# A minibinder interface on bacterial AP-4-A phosphorylase

The surface of bacterial AP-4-A phosphorylase covered by this 85-residue minibinder consisted mainly of helices and loops, with aromatic and aliphatic side chains interspersed among charged ones. All structures and outcomes were computed, not measured.

Target sequence: MNQRPLWAPWRIEYIRGSREEECFICRVLESPPEKSREDLVLFRGEHAMIMLNRFPYNSGHLLVAPRRHVAGYEELDAAEHAEISSLSARAIRILRDVMYPDGFNVGFNLGAAGGAGLESHIHQHIVPRWTGDTNFMPVLGDTRVVPEALESTYDVLKPRFG

Starting binder sequence: GLSPAERYAQKKKRYKEITQKLKDQLEALLNQMEAEVDKAIAENSKTLSEEELEALVEKIIDPYAKLMVAPIYDWKDALIALANQ

Predicted complex (target, then binder):
């Protein structure tokens, strides 16, 4: 047996379905601010926003996305690019101060062939990384307690975002 | 006193210790849960329908999921405390 059972009815990937017809980024942007914790929204800027990824690769995996529903990196305007960049720098600083990662992967997945789960609304991934095995999200990847881990991570990060 | 760099390194070490503790606790619970699920499947897969087997597995998983919650909250509390130092 080389890993956990493949059949795992508690797997988090099935909770909300990454296959919803509507854009989850637009949905959380339309939600009232008092639902930010439930929606995992850490910051709402003028042109962009930051949220915790509901389907994280690593603990503290953040998404930075424009408020406007656009798919292409080349469709972003100057104000959007500037704010996405500045919010990403701010997010990285906060992650360093709270979670002490050894490094990051920062980038966009464009189109399904590029690994995008949601193609219609562009978003930048910020994925903190730790050398060794201190990241616990892989242990939780198939468990129903991933929501509790996400809420806990949110509670640790949110005070630093304001 | 510690320099800013030494304080950061100390906090990074403490973060890794706090998180490794959570990882170890979760792995122990997951291993126990998976052993029980594997046993239940092996004992019942030829006599139970797929629906019945899923219900049996769910009955095993639920107590373990509840046991994992407290370590996760302990991890959160420890990280908040660390951030406030």
């Amino acid at each position: 047996m080389n890993q956990r059972p493949l059949w795992a009815p508690w797997r988090i990937e099935y909770i909300r379905g990454s296959r919803e017809e509507e854009c989850f980024i637009c949905r959380v942007l339309e939600s009232p601010p008092e639902k930010s914790r439930e929606d995992l929204v850490l910051f709402r800027g003028e042109h962009a926003m930051i949220m915790l990824n509901r389907f994280p690769y690593n603990s503290g995996h953040l998404l930075v996305a424009p408020r406007r529903h656009v798919a292409g990196y080349e469709e972003l305007d100057a104000a959007e690019h500037a704010e996405i960049s500045s919010l990403s720098a701010r997010a990285i600083r906060i992650l360093r101060d709270v979670m002490y990662p050894d490094g990051f992967n920062v980038g966009f997945n464009l189109g399904a062939a590029g690994g995008a789960g949601l193609e219609s609304h562009i978003h930048q991934h910020i994925v903190p990384r730790w050398t060794g095995d201190t990241n616990f999200m892989p242990v939780l990847g198939d468990t129903r307690v991933v929501p509790e881990a996400l809420e806990s991570t949110y509670d640790v990060l949110k005070p630093r975002f304001g | 006193g510690l320099s800013p760099a030494e304080r950061y390194a100390q906090k990074k070490k403490r973060y890794k210790e706090i998180t490794q503790k959570l990882k170890d606790q979760l792995e122990a619970l997951l291993n126990q849960m998976e052993a029980e699920v594997d046993k239940a499947i092996a004992e019942n897969s030829k006599t139970l329908s797929e629906e019945e087997l899923e219900a049996l597995v769910e009955k095993i998983i639920d107590p373990y999921a509840k046991l994992m919650v407290a370590p996760i909250y302990d991890w959160k509390d420890a990280l908040i405390a660390l951030a406030n130092q």

The binder's first helix lay along target Y100, D102 and the stretch from W130 to L140. Its second helix followed the target from R144 to R160. Each candidate was made from, and compared with, the working design, meaning the best one so far. Mutated positions always refer to the binder.

## The aromatic contacts and their neighbours

The first candidate changed W to I at position 75, where the second-helix tryptophan had rested against target M99, F136 and S152. With this mutation, the modelled complex seemed more loosely bound. Isoleucine kept only F136 of those partners, and binder L79 lost target V156, although a few contacts formed elsewhere. The smaller side chain probably could not span the same surface.

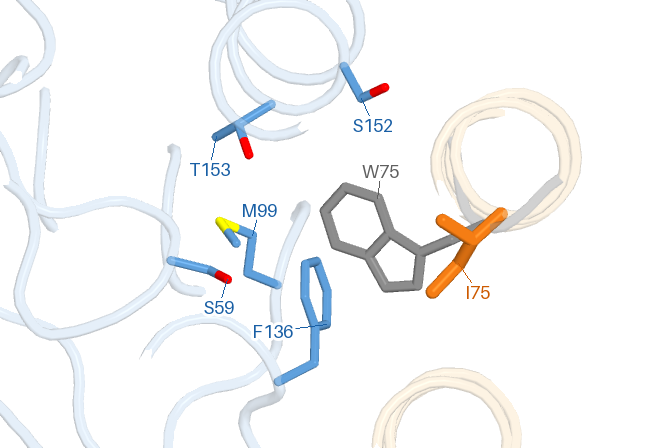
W to I at position 75, with the old side chain in gray, the new one in orange, and target residues including M99, F136 and S152 in blue. Here and below, any dashes link polar atoms that lie close in one sampled model; the text follows the consensus of the predictions, so the two can differ.

The next candidate combined K to Y at position 16, I to A at position 72 and Y to L at position 73. Binder K16 had formed a salt bridge with target D102 and touched T134; the other two had met target E148, with the isoleucine also reaching V145 and A149. The combination was predicted to be a heavy loser for binding. No reliable bound arrangement emerged, and no single mutation could be blamed.

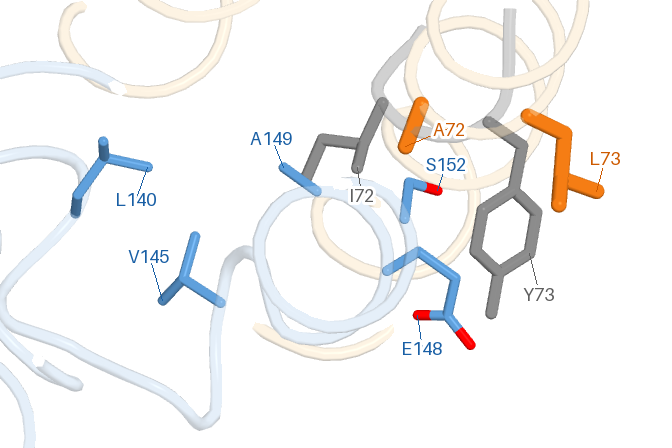
I to A at position 72 and Y to L at position 73, near target V145, E148 and A149.

In the first helix, Y to I at position 15 replaced a ring nestled against target M99, Y100 and W130. With isoleucine included, the binder was expected to fall far short of the working design. Its placement became uncertain, perhaps because a branched aliphatic group could not substitute for a flat ring among aromatic neighbours.

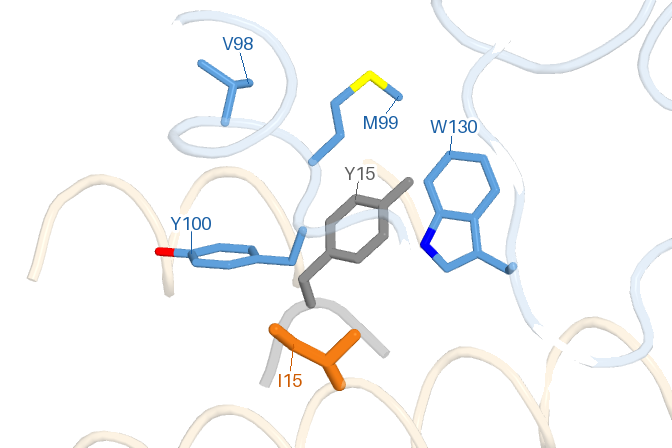
Y to I at position 15, beside target M99, Y100 and W130.

Y to A at position 15 reduced the same side chain to a methyl group. The computed binding outcome, relative to the working design, was a large loss. Again the binder had no dependable position, consistent with a need for the ring's packing surface.

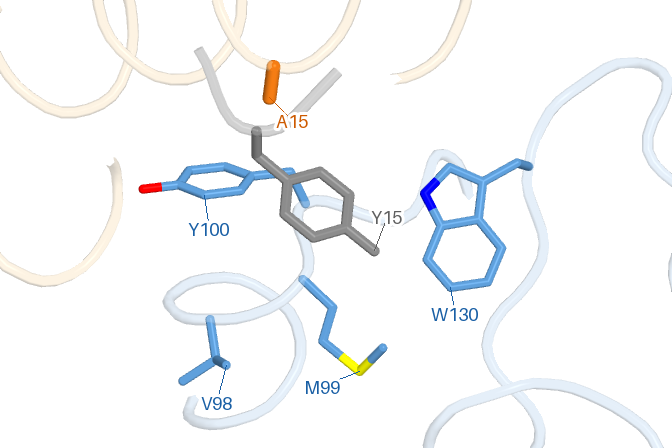
Y to A at position 15, beside target M99, Y100 and W130.

## The target helix bearing E148 and D155

V to K at position 69 introduced a positive charge where valine had touched target E148. With lysine, the predicted complex seemed far more loosely bound. The binder could not be placed with confidence, despite the apparent opportunity for a salt bridge. A compact, nonpolar side chain may have suited this site better.

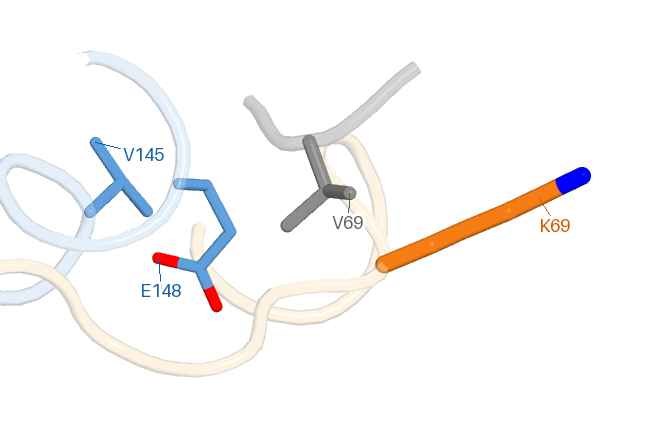
V to K at position 69, laid onto the working design's pose near target V145 and E148.

K to M at position 76 removed a lysine that had contacted target S152 and paired with D155, while lying near the like charge of target R37. Methionine was a substantial loser for predicted binding. No trustworthy pose resulted, suggesting that the salt bridge had been worth more than any relief from repulsion.

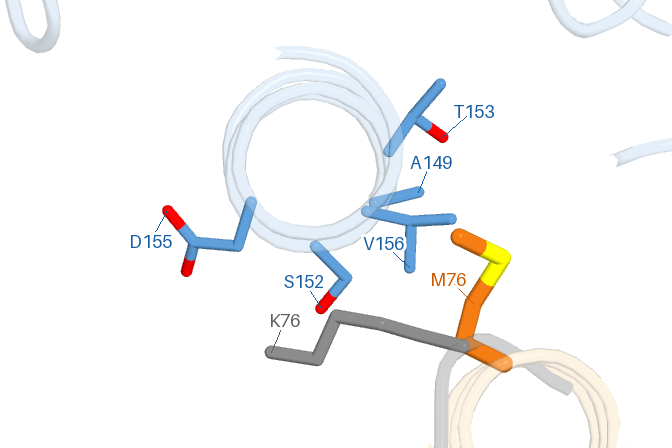
K to M at position 76, facing target S152, D155 and V156.

## The region around target V139 and the interface edges

One candidate carried K to A at position 23, E to M at position 54 and A to G at position 83. Binder K23 had touched target V139 and held D133 through a salt bridge and a backbone hydrogen bond. Binder E54 had lacked a steady partner, and the backbone of binder A83 had hydrogen-bonded to target R160. With these mutations, the binder was expected to track the working design closely, and they were not retained. Alanine met target F136 and methionine reached P9, while glycine only grazed Y100 and R160. New packing may have offset the lost polar contacts.

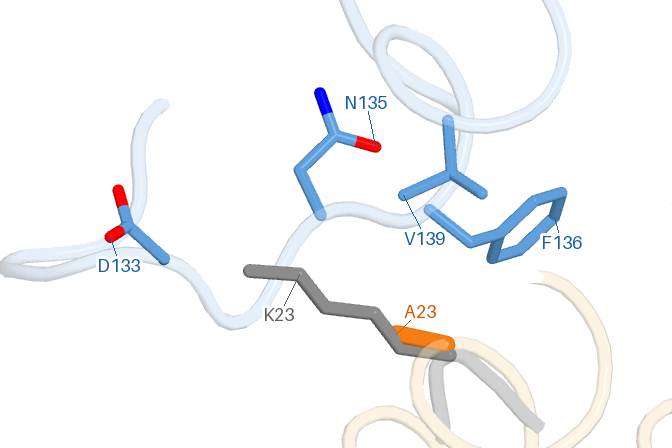
K to A at position 23, near target D133, F136 and V139.

L to E at position 30 altered a first-helix leucine that had only brushed target V139 and T143. The predicted binding outcome was a gain, and this candidate became the working design. Glutamate made only marginal contact with target V139, so the contacts did not explain the improvement.

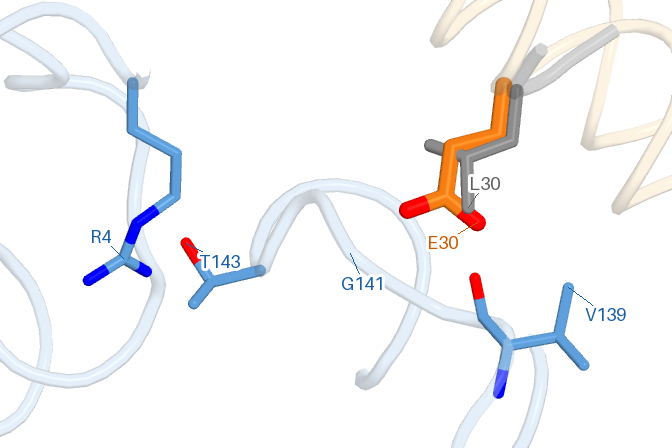
L to E at position 30, with target R4, V139, G141 and T143.

Three second-helix mutations followed together: E to L at position 50, E to R at position 54 and Y to A at position 73. In the working design, binder E50 had no consistent partner, E54 touched target P9, and Y73 lay against target E148. With these changes, the modelled complex seemed much more loosely bound. None of the new residues engaged the target steadily, and binder E58 lost its salt bridge to target R144. Any of these losses could have contributed.

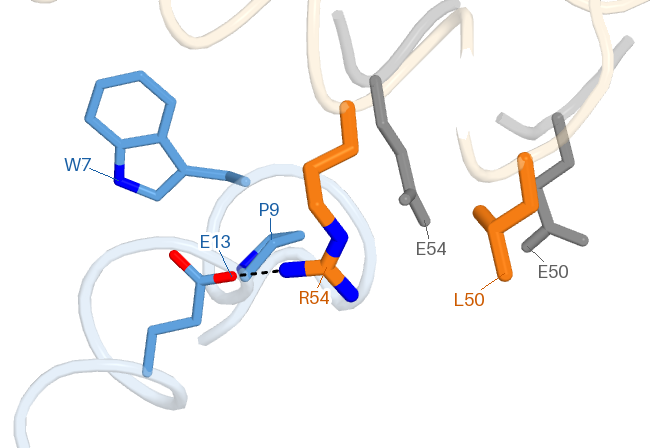
E to R at position 54 and E to L at position 50, with target W7, P9 and E13.

## The acidic sites facing both helices

Another candidate combined K to R at position 16, Y to R at position 73 and K to R at position 76. The lysines had paired with target D102 and D155, respectively, and the tyrosine had leaned on E148. The set was a predicted winner for binding and joined E30 in the working design.

Binder R16 kept the bridge to target D102 and added hydrogen bonds to T131, including its backbone. Binder R73 formed a salt bridge with target E148, while R76 retained target D155 and reached V156, though it lay near target R37. Arginine's long reach and multiple hydrogen-bond donors plausibly suited these acidic sites, but the individual contributions were not separated.

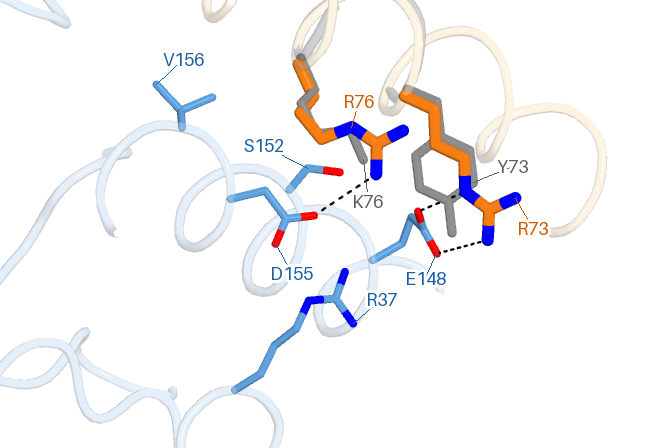
K to R at position 76 and Y to R at position 73, with target R37, E148, D155 and V156.

K to Q at position 12 neutralized a lysine that had touched target Y100 and formed a salt bridge with D102. With glutamine included, the binder was predicted to match the working design, which stayed unchanged. Glutamine hydrogen-bonded to target D102 and the Y100 backbone, while binder K23 lost its links to target D133 and V139. Gains and losses appeared to balance.

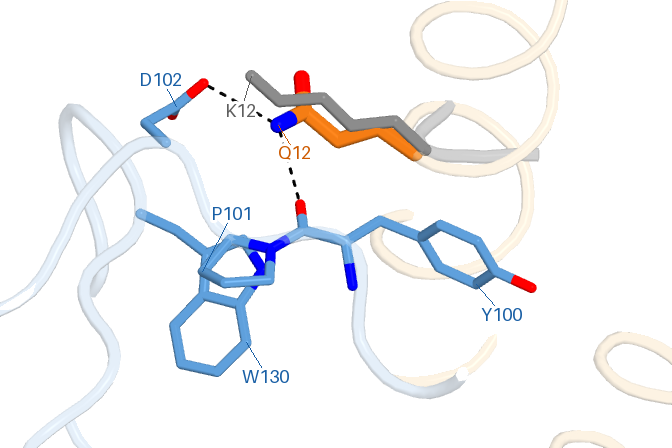
K to Q at position 12, beside target Y100, P101 and D102.

The following candidate made K to M at position 11, R to N at position 16 and L to F at position 22. The lysine had contacted target Y100, the arginine D102 and T131, and the leucine F136. The computed result for binding was a large loss. Methionine and phenylalanine kept their predecessors' partners, but asparagine had no stable contact, and neighbouring links to target D133 and T134 disappeared. Position 16 was therefore a plausible cause, though not an isolated one.

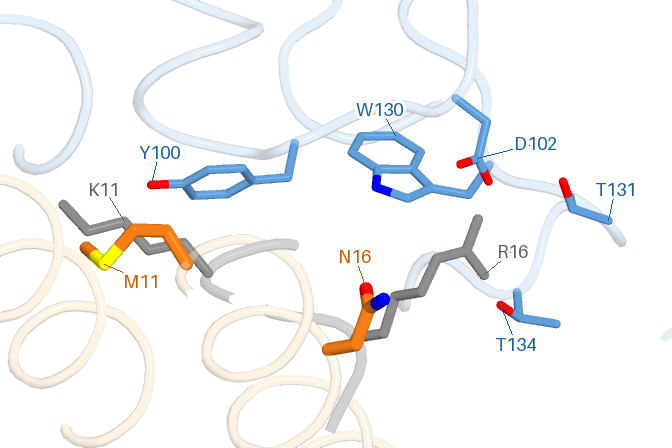
R to N at position 16 and K to M at position 11, near target Y100, D102 and T131.

## The packing surfaces around target Y100, V145 and E148

Y to H at position 8 was combined with D to N at position 38 and V to T at position 69. The tyrosine had touched target Y100 and hydrogen-bonded to the R96 backbone, the aspartate had made no regular contact, and the valine had met target E148. With these mutations, the predicted complex seemed less tightly bound. Histidine and threonine preserved the packing, and asparagine remained unengaged. The hydrogen bond to target R96 was lost, which may have contributed.

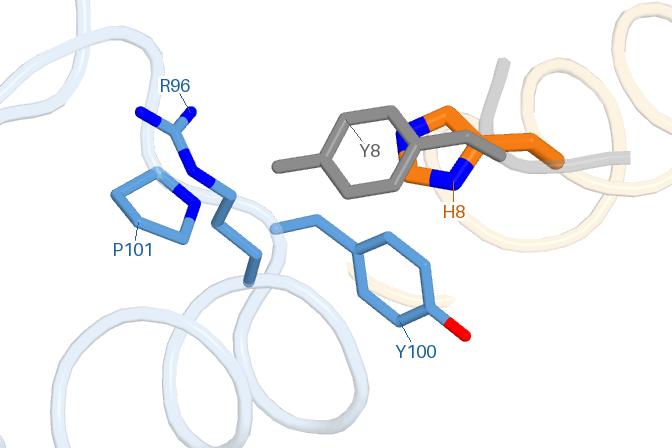
Y to H at position 8, with target R96, Y100 and P101.

V to T at position 69 was then made alone, again at the valine facing target E148. It was a loser for modelled binding, although threonine kept that contact. Together with the lysine result, this suggested a preference for nonpolar character that the contacts alone did not reveal.

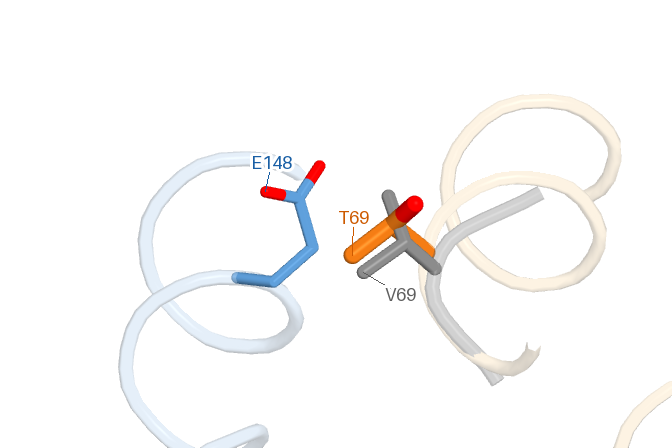
V to T at position 69, against target E148.

A further candidate joined Y to W at position 8, Y to I at position 15 and R to Y at position 16. Between them, the tyrosines had engaged target R96, M99, Y100 and W130, and the arginine had held D102 and T131. Carrying all three mutations, the binder was expected to underperform the working design severely. Its bound position was unresolved. Isoleucine at position 15 had been damaging alone and may have been so again.

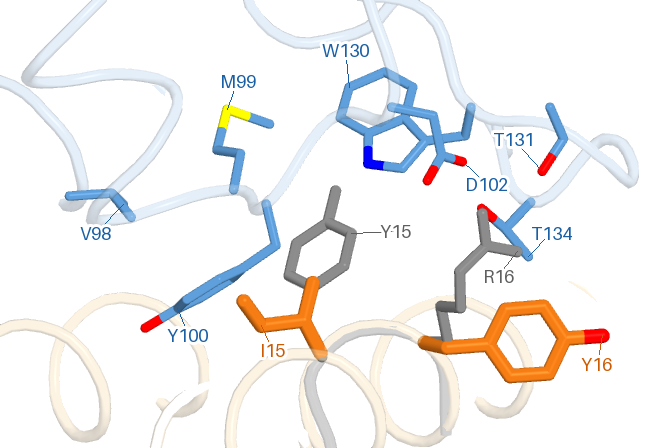
Y to I at position 15 and R to Y at position 16, laid onto the working design's pose near target Y100, D102, W130 and T131.

Y to W at position 15 enlarged the ring that sat against target M99, Y100 and W130. The predicted binding outcome was a loss. Tryptophan kept all three partners, but binder T19 lost target T134. An aromatic replacement thus seemed better tolerated than isoleucine or alanine, although its bulk may have disturbed the neighbouring fit.

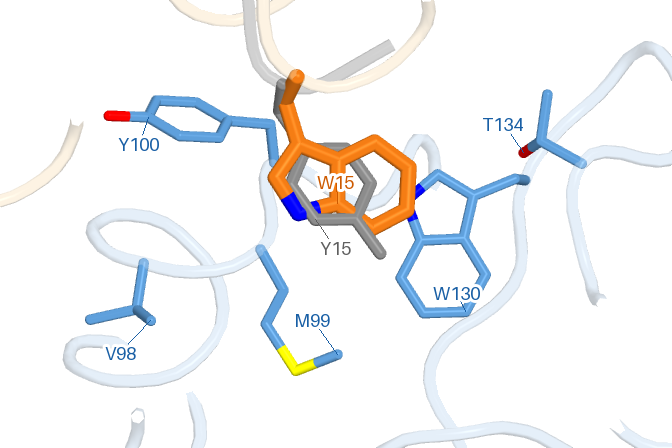
Y to W at position 15, with target M99, Y100, W130 and T134.

K to Y at position 12, Y to F at position 15 and W to S at position 75 were made together. The lysine had contacted target Y100 and D102, the tyrosine M99, Y100 and W130, and the tryptophan F136, S152 and T153. With this set, the computed complex seemed far more loosely bound. No credible pose was obtained. Removing both a salt bridge and a large ring could account for this, so the effect of phenylalanine itself remained unknown.

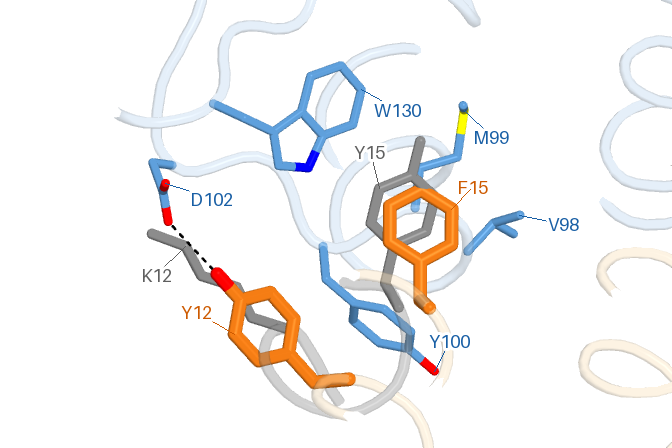
Y to F at position 15 and K to Y at position 12, near target M99, Y100, D102 and W130.

M to I at position 68 replaced a second-helix methionine that had rested on target V145. The mutation was predicted to be a major loser for binding. Isoleucine touched target R144 as well as V145, but binder I61, I72 and W75 lost target R144, A149 and T153, respectively. Branching close to the backbone may have changed how the helix was seated.

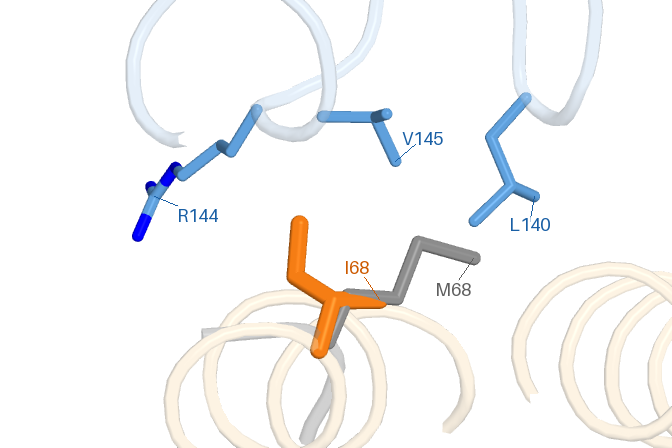
M to I at position 68, beside target L140, R144 and V145.

## The whole interface

The best design carried L to E at position 30, K to R at positions 16 and 76, and Y to R at position 73. It was predicted to bind far better than the starting design, and its interface was modelled with confidence.

Final binder sequence: GLSPAERYAQKKKRYREITQKLKDQLEALENQMEAEVDKAIAENSKTLSEEELEALVEKIIDPYAKLMVAPIRDWRDALIALANQ

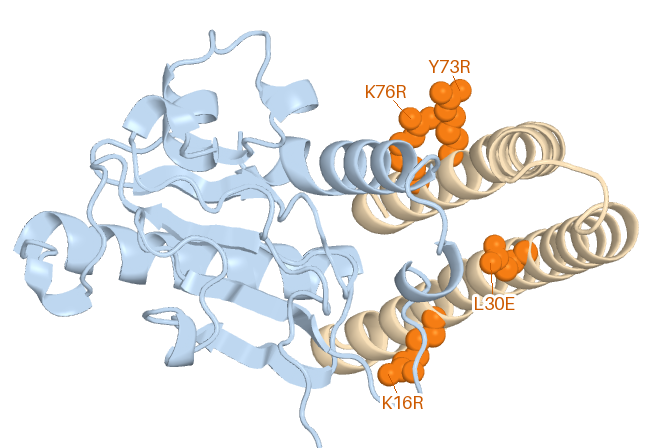
The final complex, with the target in pale blue, the binder in pale orange and the side chains that differ from the start as orange spheres.

The predictions favored aromatic packing supported by positive charges. Tyrosine was preferred at binder position 15, against target M99, Y100 and W130, and tryptophan at position 75, against target F136, S152 and T153. Flexible methionine at position 68 and compact, nonpolar valine at position 69 suited the surface at target V145 and E148. Arginines at positions 16, 73 and 76 were favored as a group, opposite target D102, E148 and D155. Glutamate was preferred to leucine at position 30 for reasons that remained unclear, and position 12 accepted either lysine or glutamine.

The predictions argued against shrinking the side chains at positions 15 and 75, enlarging the ring at 15, placing branched isoleucine at 68, introducing polarity at 69, or removing the positive charge at 76.